# Mutations in a nanobody designed against ribosomal protein bS6

The target is small ribosomal subunit protein bS6 from Verrucomicrobiota.

Target sequence: MKTRNYSATIVIDPSGSEGSSNEMIPKLTEAIAQSDGEVNKVVELGQHDFAYPIKKNFTKGTYLQFEITGSPDTPGKIKEKLRLEKKVDRILIECSN

Starting nanobody, numbered sequentially along the chain: QVQLVESGGGLVQPGGSLRLSCAASGFTFSEYIMSWVRQAPGEGFEWVSSIYSNGYISDGDSAKGRFTTSRDDAKNTLYLQMSNLQPEDTGVYYCATGYPPARPGGHGSWGQGTQVTVSS

Folding the sequences together gives this model.
């Protein structure tokens, strides 16, 4: 079975609570696990202003970086699984091998 | 090179307690999700628990109420405190990186395991 290493940067909406990272990290990790991905490492990169705010009351995002081992299909499955997550603003997935 | 070395297993009577340790090296331990997995004789692998870099703990059914997972990032060590052990807890306990941990021989890192035997 062909495996790939990925770095997924997921930007979440920090509005409503500083504790949302504590709840979102396990939720996102489980979603990635259900997408044929193994999450090895999760790093909270911090909050950063958006260069192009999508919503006027939402000018910052919390950037989370997940290191994932999975299959060639894993990025598409992650994006599809997380399409319904309202707290997820953006997903950037890069193959790291 | 990633190394995971479990210790603390042994023979214990039903109702007893054990504390397992997993010494880690070769990677930035504090940034990784770490997991405990066990394998009973003749059975497949059972996920026991995982602990995230921020300290959040996810427990499997076997761990709830009896086992406590912790980590000491200064010592690069993962712990499993087991209490009220029963014969069905007998097996080899493995420390692994990631969630869900890959099977041994997969793309995750696993230790060699430590034997826990619960018997009168």
């Amino acid at each position: 079975m062909k495996t790939r290493n990925y770095s997924a940067t997921i930007v979440i909406d920090p509005s409503g609570s500083e504790g949302s990272s504590n709840e979102m990290i396990p939720k996102l990790t489980e979603a990635i696990a259900q997408s044929d991905g193994e999450v090895n490492k999760v790093v909270e990169l911090g909050q950063h202003d958006f260069a192009y705010p999508i919503k006027k009351n939402f000018t910052k995002g919390t950037y989370l970086q997940f290191e994932i081992t999975g299959s060639p299909d894993t990025p598409g499955k992650i994006k599809e699984k997380l399409r319904l997550e309202k707290k997820v603003d953006r997903i950037l997935i890069e193959c790291s091998n | 090179q990633v190394q995971l070395v479990e210790s603390g297993g042994g023979l214990v009577q039903p109702g007893g307690s054990l504390r397992l340790s997993c010494a880690a090296s070769g990677f930035t331990f504090s940034e990784y999700i770490m997991s405990w997995v066990r394998q009973a004789p003749g059975e497949g692998f059972e996920w026991v628990s995982s602990i995230y870099s921020n300290g959040y703990i996810s427990d499997g059914d076997s761990a709830k109420g009896r086992f406590t997972t912790s980590r000491d990032d200064a010592k690069n060590t993962l712990y499993l405190q087991m209490s009220n052990l029963q014969p069905e807890d007998t097996g080899v306990y493995y420390c692994a990186t990631g969630y869900p941990p890959a099977r041994p021989g997969g793309h995750g890192s696993w230790g060699q395991g430590t034997q826990v035997t619960v018997s009168s």

All structures and outcomes come from computational prediction, and none has been measured in an assay.

## Trial 1: glutamate 31 to lysine

Mutating binder glutamate 31 to lysine sharply lowers predicted affinity. In the starting design, which remains the baseline, this CDR1 glutamate packs against target Lys41 and forms a salt bridge with it. The variant cannot be placed reliably on the target, plausibly because like charges now face each other.

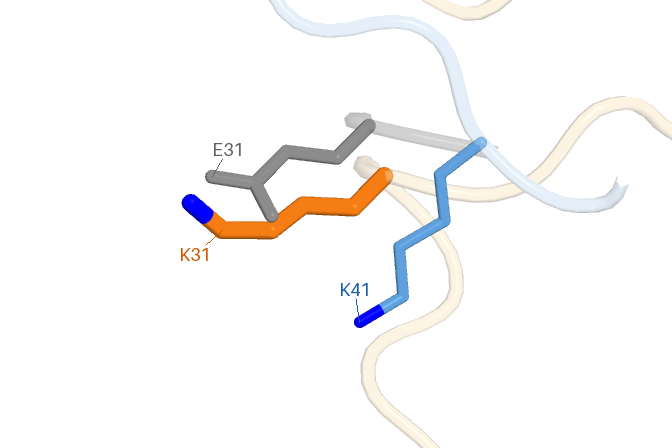
Glutamate 31 to lysine beside target Lys41, with the old side chain in gray, the new one in orange and target residues in blue. Only one of the repeated predictions is pictured each time, with dashes for its possible hydrogen bonds; the text goes by what most predictions agree on, which may be fewer bonds.

## Trial 2: proline 100 to serine

Predicted affinity increases when proline 100 in CDR3 becomes serine. The proline rests on target Ala33 in the helix, whereas the serine lies against target Glu38 in the strand. Binder Arg103 gains a salt bridge to target Asp36, and binder His107 leaves target Thr69. Removing the proline ring may let the loop settle into a better position. This variant becomes the baseline.

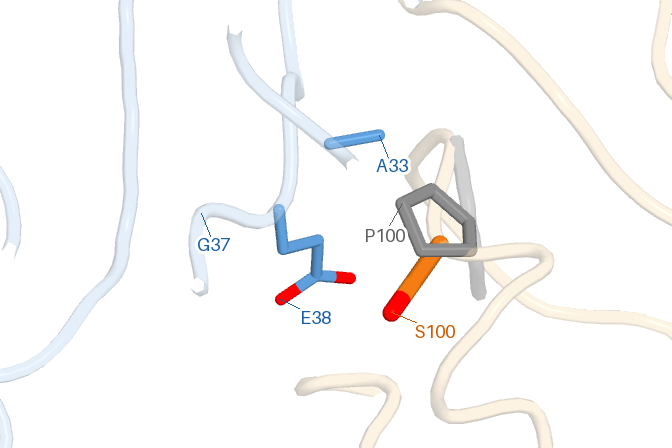
Proline 100 to serine, with target Ala33, Gly37 and Glu38.

## Trial 3: isoleucine 33 to valine and serine 100 to glycine

Changing isoleucine 33 to valine and serine 100 to glycine is computed to be unfavorable. The CDR1 valine keeps the backbone hydrogen bond to target Asn40 but packs there instead of on Val39, and the glycine only grazes target Ala33 and Glu38. Binder Tyr52 also loses target Pro26, and binder His107 its hydrogen bond to Glu38. Either shortened side chain could be responsible, and neither is kept.

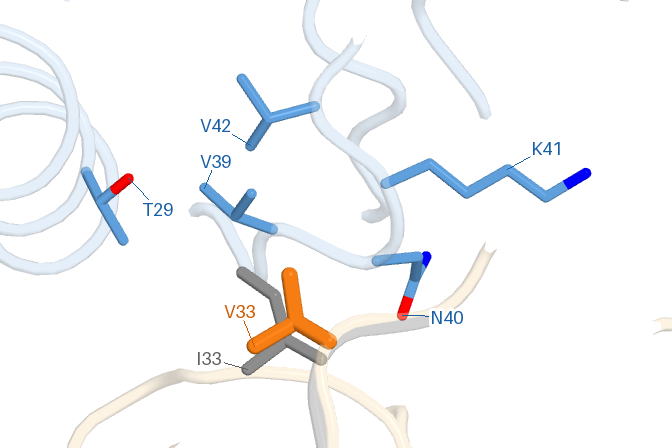
Isoleucine 33 to valine, with target Thr29 and Val39 through Val42.

## Trial 4: glutamate 31 to tyrosine

With glutamate 31 mutated to tyrosine, predicted affinity is much lower. The tyrosine packs against target Lys41 and Val43, and binder Asn54 gains a hydrogen bond to target Asn22, but the salt bridge is gone. A bulky neutral ring appears to be a poor substitute for an acidic group beside the lysine.

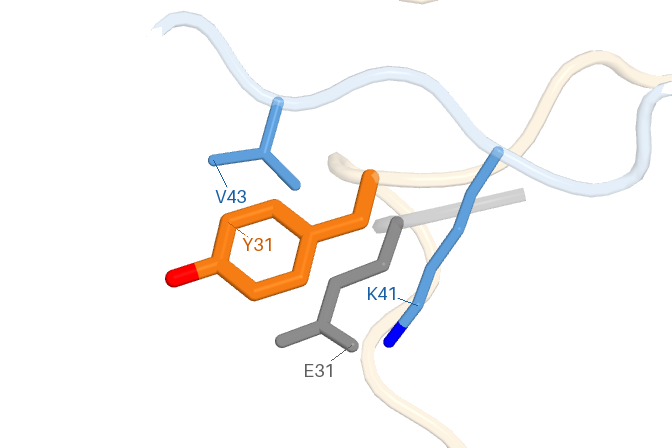
Glutamate 31 to tyrosine, with target Lys41 and Val43.

## Trial 5: proline 101 to arginine

Mutating proline 101 to arginine causes a large decrease in predicted affinity. The CDR3 proline only brushes target Glu30 and Ala33, while the arginine packs against Glu30 and forms a salt bridge with it. Binder Ile33 gains contact with target Asn40, and binder His107 reaches target Thr3 and exchanges its hydrogen bond to Glu38 for one involving the backbone. The proline may matter more for loop shape than any added contact does.

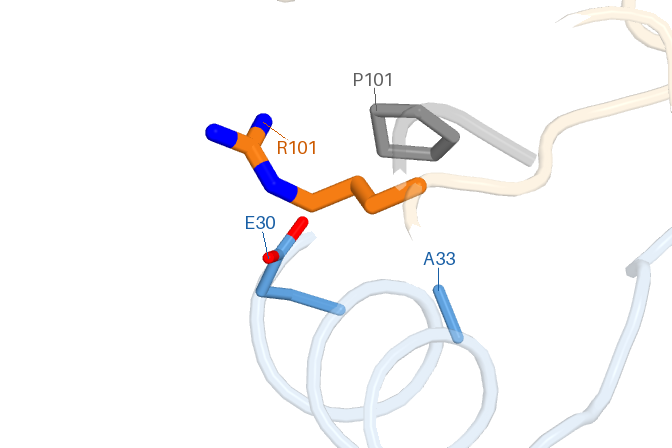
Proline 101 to arginine, with target Glu30 and Ala33.

## Trial 6: serine 100 to histidine

Serine 100 to histidine is computed to be strongly unfavorable. The serine sits against target Glu38, but the larger histidine hardly reaches that residue. The ring may not fit where the serine does.

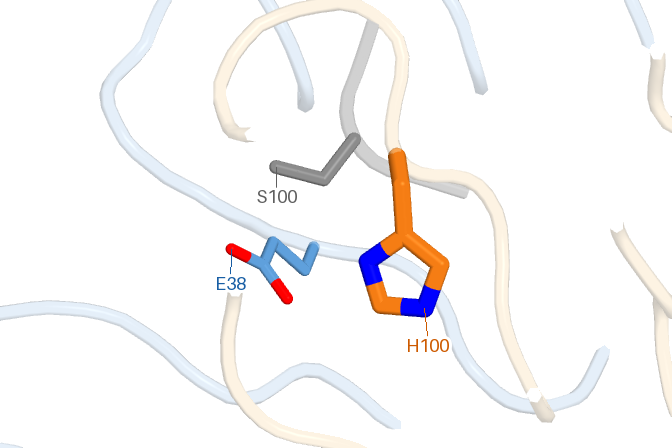
Serine 100 to histidine, with target Glu38.

## Trial 7: glycine 98 to aspartate and glycine 106 to glutamate

Predicted affinity falls steeply when glycine 98 becomes aspartate and glycine 106 becomes glutamate. Both CDR3 glycines lie near target Glu38, and Gly98 also skirts Val39 and Asn40. No dependable binding arrangement emerges for the variant. Crowding and charge repulsion are both plausible, but this trial does not separate the mutations.

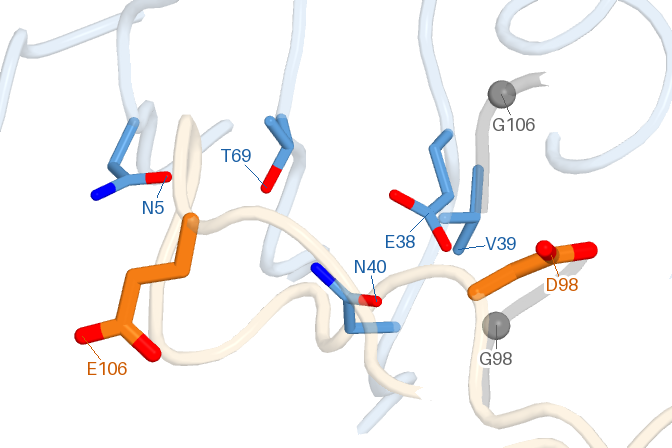
Glycine 98 to aspartate and glycine 106 to glutamate, laid onto the baseline pose, with target Asn5, Glu38, Val39, Asn40 and Thr69.

## Trial 8: tyrosine 32 to lysine and glycine 98 to isoleucine

Combining tyrosine 32 to lysine with glycine 98 to isoleucine gives far lower predicted affinity. In the baseline, the CDR1 tyrosine covers target Asn40 and Lys41, and Gly98 lies beside the same strand. The variant's placement is uncertain. A positive charge near Lys41 or a branched side chain against the strand could each disturb the fit.

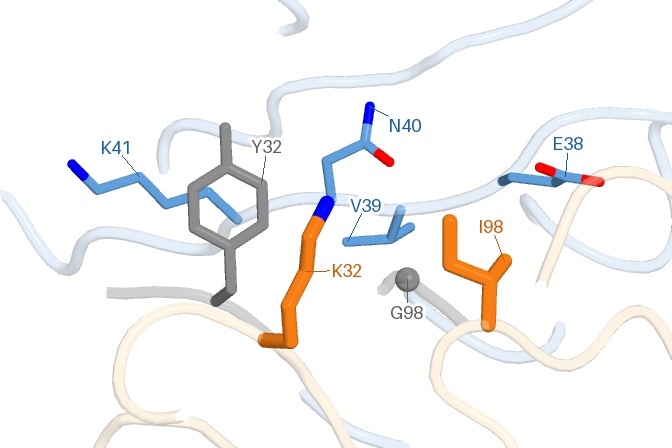
Tyrosine 32 to lysine and glycine 98 to isoleucine, with target Glu38 through Lys41.

## Trial 9: tyrosine 52 to arginine

Predicted affinity decreases greatly with tyrosine 52 mutated to arginine. The CDR2 tyrosine packs on Ile25, Pro26 and Thr29 of the target helix, which the arginine only skims. Binder His107 also trades its hydrogen bond to target Glu38 for packing on Glu38 and Thr69. The largely nonpolar helical patch probably suits an aromatic ring better than a flexible, charged chain.

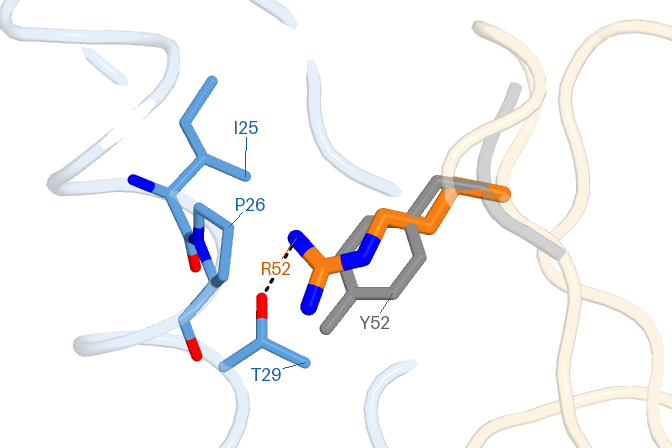
Tyrosine 52 to arginine, with target Ile25, Pro26 and Thr29.

## Trial 10: proline 101 to aspartate

Proline 101 to aspartate is computed to be highly unfavorable. Where the proline makes only light contact, the aspartate brings a negative charge close to target Glu30. Binder Tyr52 loses target Pro26, and binder His107 again rearranges at Glu38. Repulsion may contribute, but arginine also fares badly here, so loss of the proline is the likelier shared cause.

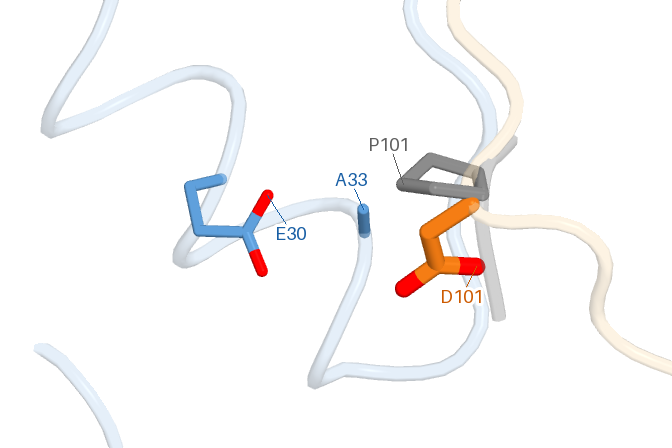
Proline 101 to aspartate, with target Glu30 and Ala33.

## Trial 11: glycine 98 to aspartate

Glycine 98 to aspartate alone makes predicted affinity much lower. The glycine lies alongside target Glu38, Val39 and Asn40, and its replacement leaves the complex without a reliable model. There may be little room for a side chain here, especially an acidic one. This mutation could account for the result of trial 7, leaving the effect at position 106 unknown.

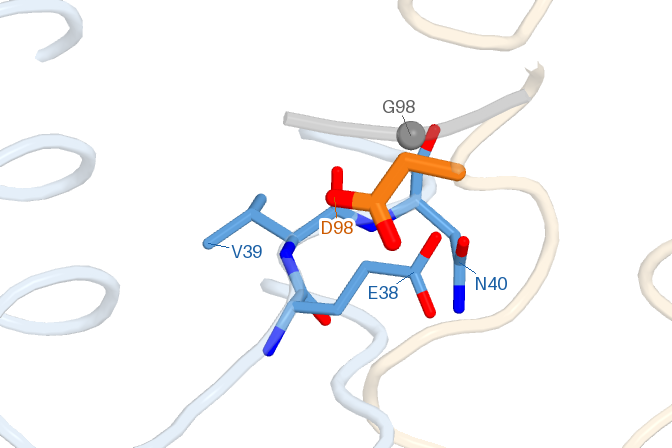
Glycine 98 to aspartate, laid onto the baseline pose, with target Glu38, Val39 and Asn40.

## Trial 12: tyrosine 99 to phenylalanine and glycine 108 to serine

With tyrosine 99 mutated to phenylalanine and glycine 108 to serine, both in CDR3, predicted affinity is higher. The phenylalanine loses the tyrosine's hydrogen bond to target Glu30 but keeps the packing on Thr29, Glu30 and Ala33 and the backbone hydrogen bond to Val39. The serine retains the glycine's backbone hydrogen bond to target Glu38 and adds a side-chain bond, while binder His107 gives up its own bond to that residue.

The serine may anchor the loop better, or the helix may prefer a less polar ring; neither mutation is tested alone. Both enter the baseline, alongside Ser100.

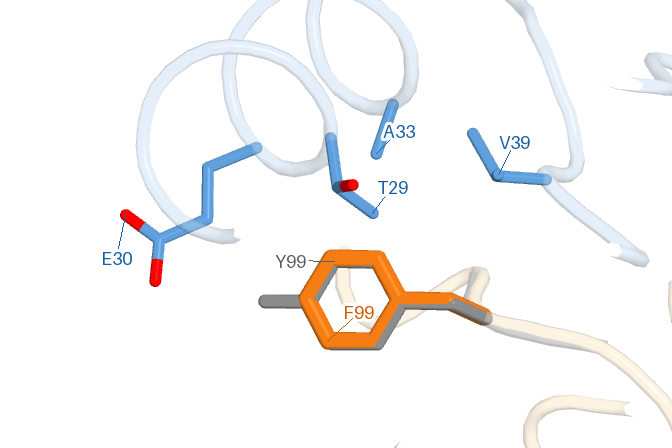
Tyrosine 99 to phenylalanine, with target Thr29, Glu30, Ala33 and Val39.

## Trial 13: glutamate 31 to aspartate

Glutamate 31 to aspartate leaves predicted affinity essentially unchanged. The shorter side chain still packs against target Lys41 but forms no salt bridge. A nearby negative charge may therefore be enough without direct pairing. The baseline keeps glutamate.

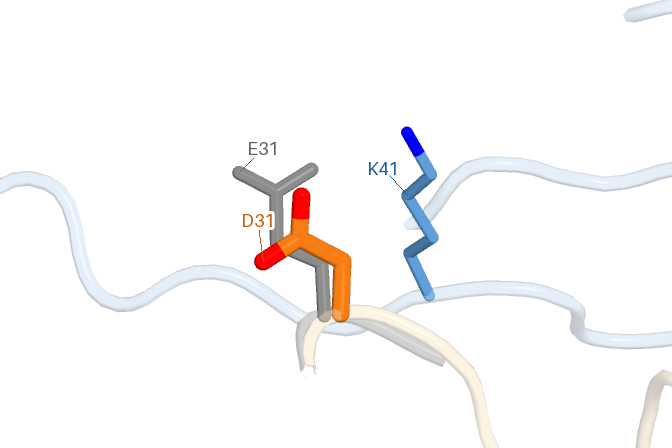
Glutamate 31 to aspartate, with target Lys41.

## Trial 14: tyrosine 32 to alanine and serine 100 to glycine

A large drop in predicted affinity follows mutation of tyrosine 32 to alanine and serine 100 to glycine. The pair removes side chains that rest on target Asn40 and Lys41 and on Glu38, respectively, and the variant has no well-defined placement. Lost packing along the strand is a likely cause, although each mutation's share is unknown.

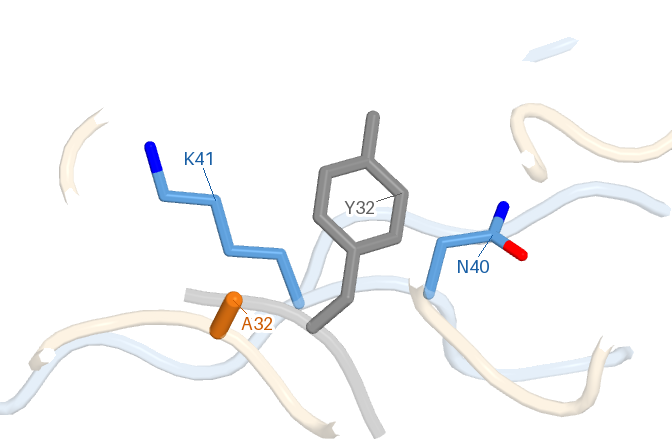
Tyrosine 32 to alanine, with target Asn40 and Lys41.

## Trial 15: threonine 97 to valine

Mutating threonine 97 to valine is computed to be about neutral. At the base of CDR3, both residues make only glancing contact with target Glu38 and Asn40. Their shapes are similar, which suggests that the hydroxyl is dispensable. Threonine stays in the baseline.

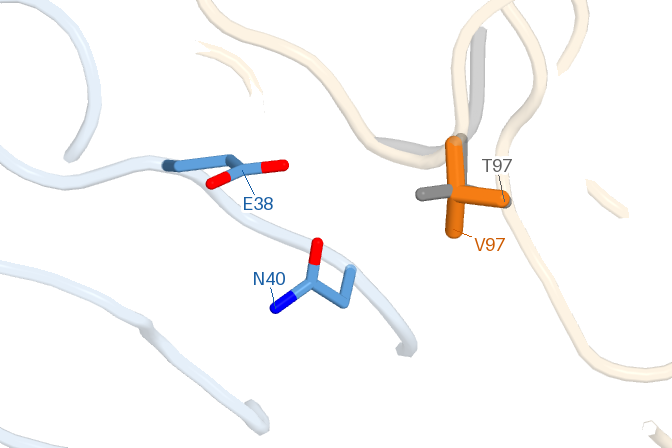
Threonine 97 to valine, with target Glu38 and Asn40.

## Trial 16: threonine 97 to asparagine

Predicted affinity is far lower when threonine 97 becomes asparagine. The light contact with target Asn40 persists, and that with Glu38 disappears. Binder Ser58 gains a hydrogen bond to target Glu30, and binder His107 gains contacts with target Thr3 and Glu38. These changes do not explain the loss. The β-branched shape shared by threonine and valine may support the loop.

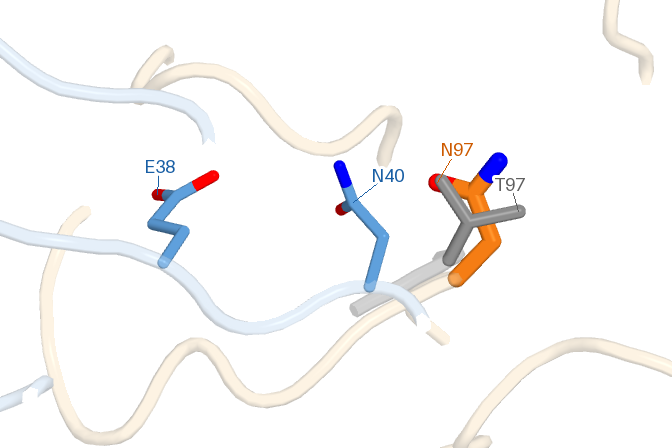
Threonine 97 to asparagine, with target Glu38 and Asn40.

## Trial 17: alanine 102 to proline

Alanine 102 to proline sharply decreases predicted affinity. The CDR3 alanine grazes target Ala33, whereas the proline makes no consistent target contact, and binder Ile33 gains packing on target Asn40. Such small changes hardly account for the outcome. A proline directly after Pro101 may restrict the backbone too much.

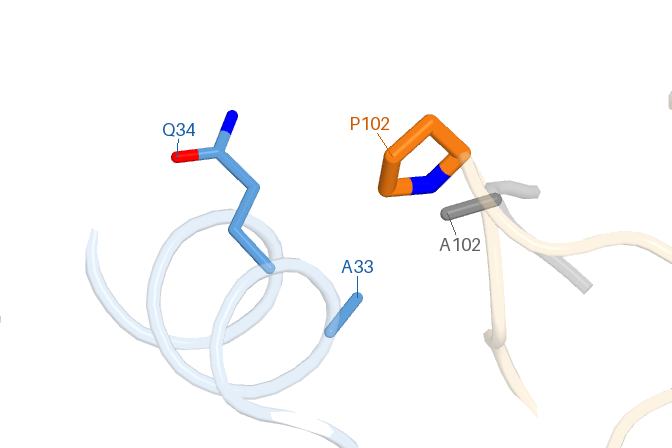
Alanine 102 to proline, with target Ala33 and Gln34.

## Trial 18: glutamate 31 to lysine and proline 101 to alanine

Together, glutamate 31 to lysine and proline 101 to alanine are computed to be strongly unfavorable. The lysine touches target Lys41 without a salt bridge, and the alanine loses the packing that Pro101 makes on target Ala33 in this baseline. Binder His107 gains contacts with target Thr3, Glu38 and Thr69. Either the charge reversal or a looser CDR3 could be responsible.

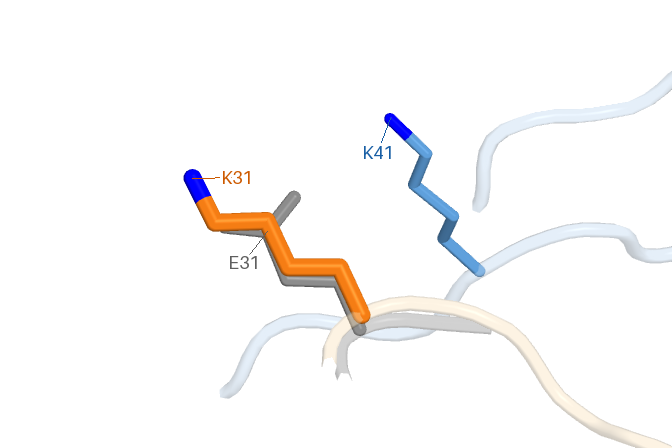
Glutamate 31 to lysine in the double mutant, with target Lys41.

## Trial 19: glutamate 31 to lysine

On the current baseline, glutamate 31 to lysine alone gives much lower predicted affinity. As in trial 1, a design with a salt bridge to target Lys41 becomes one that cannot be placed reliably. The charge reversal could thus explain trial 18 by itself.

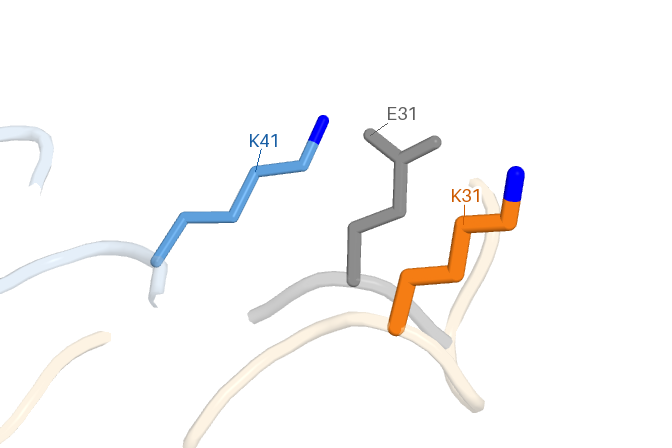
Glutamate 31 to lysine as a single mutation, with target Lys41.

## Final design and target preferences

The best design is the baseline from trial 12, which carries proline 100 to serine, tyrosine 99 to phenylalanine and glycine 108 to serine. Its interface is confidently modelled, and its predicted affinity is much higher than that of the starting design.

Final sequence: QVQLVESGGGLVQPGGSLRLSCAASGFTFSEYIMSWVRQAPGEGFEWVSSIYSNGYISDGDSAKGRFTTSRDDAKNTLYLQMSNLQPEDTGVYYCATGFSPARPGGHSSWGQGTQVTVSS

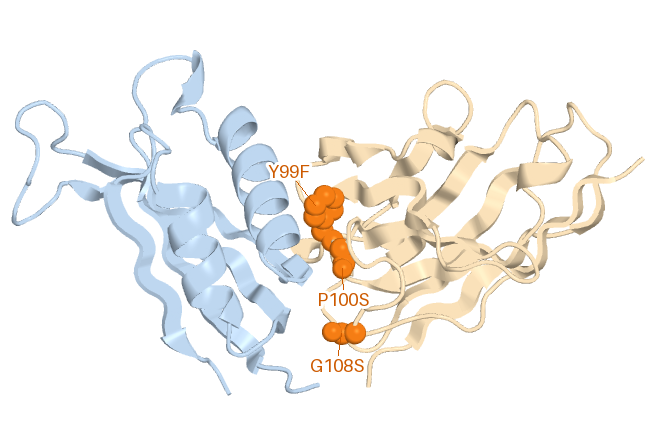
The final complex, with the target in pale blue, the binder in pale orange and side chains that differ from the start as orange spheres.

The predictions favor a binder that covers the target helix with aromatic rings and hydrogen bonds to the neighboring strand. On the helix, binder Tyr52 and Tyr56 cover the patch around target Pro26, and Phe99 lies over Thr29, Glu30 and Ala33. On the strand, the backbones of binder Ile33 and Phe99 pair with target Asn40 and Val39, while Tyr32 packs on Asn40 and Lys41.

An acidic residue at binder position 31, either glutamate or aspartate, is favored opposite target Lys41. Small polar side chains appear to suit target Glu38, as binder Ser100 and Ser108 illustrate, and binder Arg103 complements target Asp36. Several CDR3 positions seem to matter through shape despite little contact, favoring threonine or valine at 97, glycine at 98 and proline at 101.

The predictions argue against lysine or tyrosine at 31, arginine at 52, asparagine at 97, aspartate at 98, histidine at 100 and proline at 102. They also disfavor trading Pro101 for a charged residue, even one that gains a salt bridge.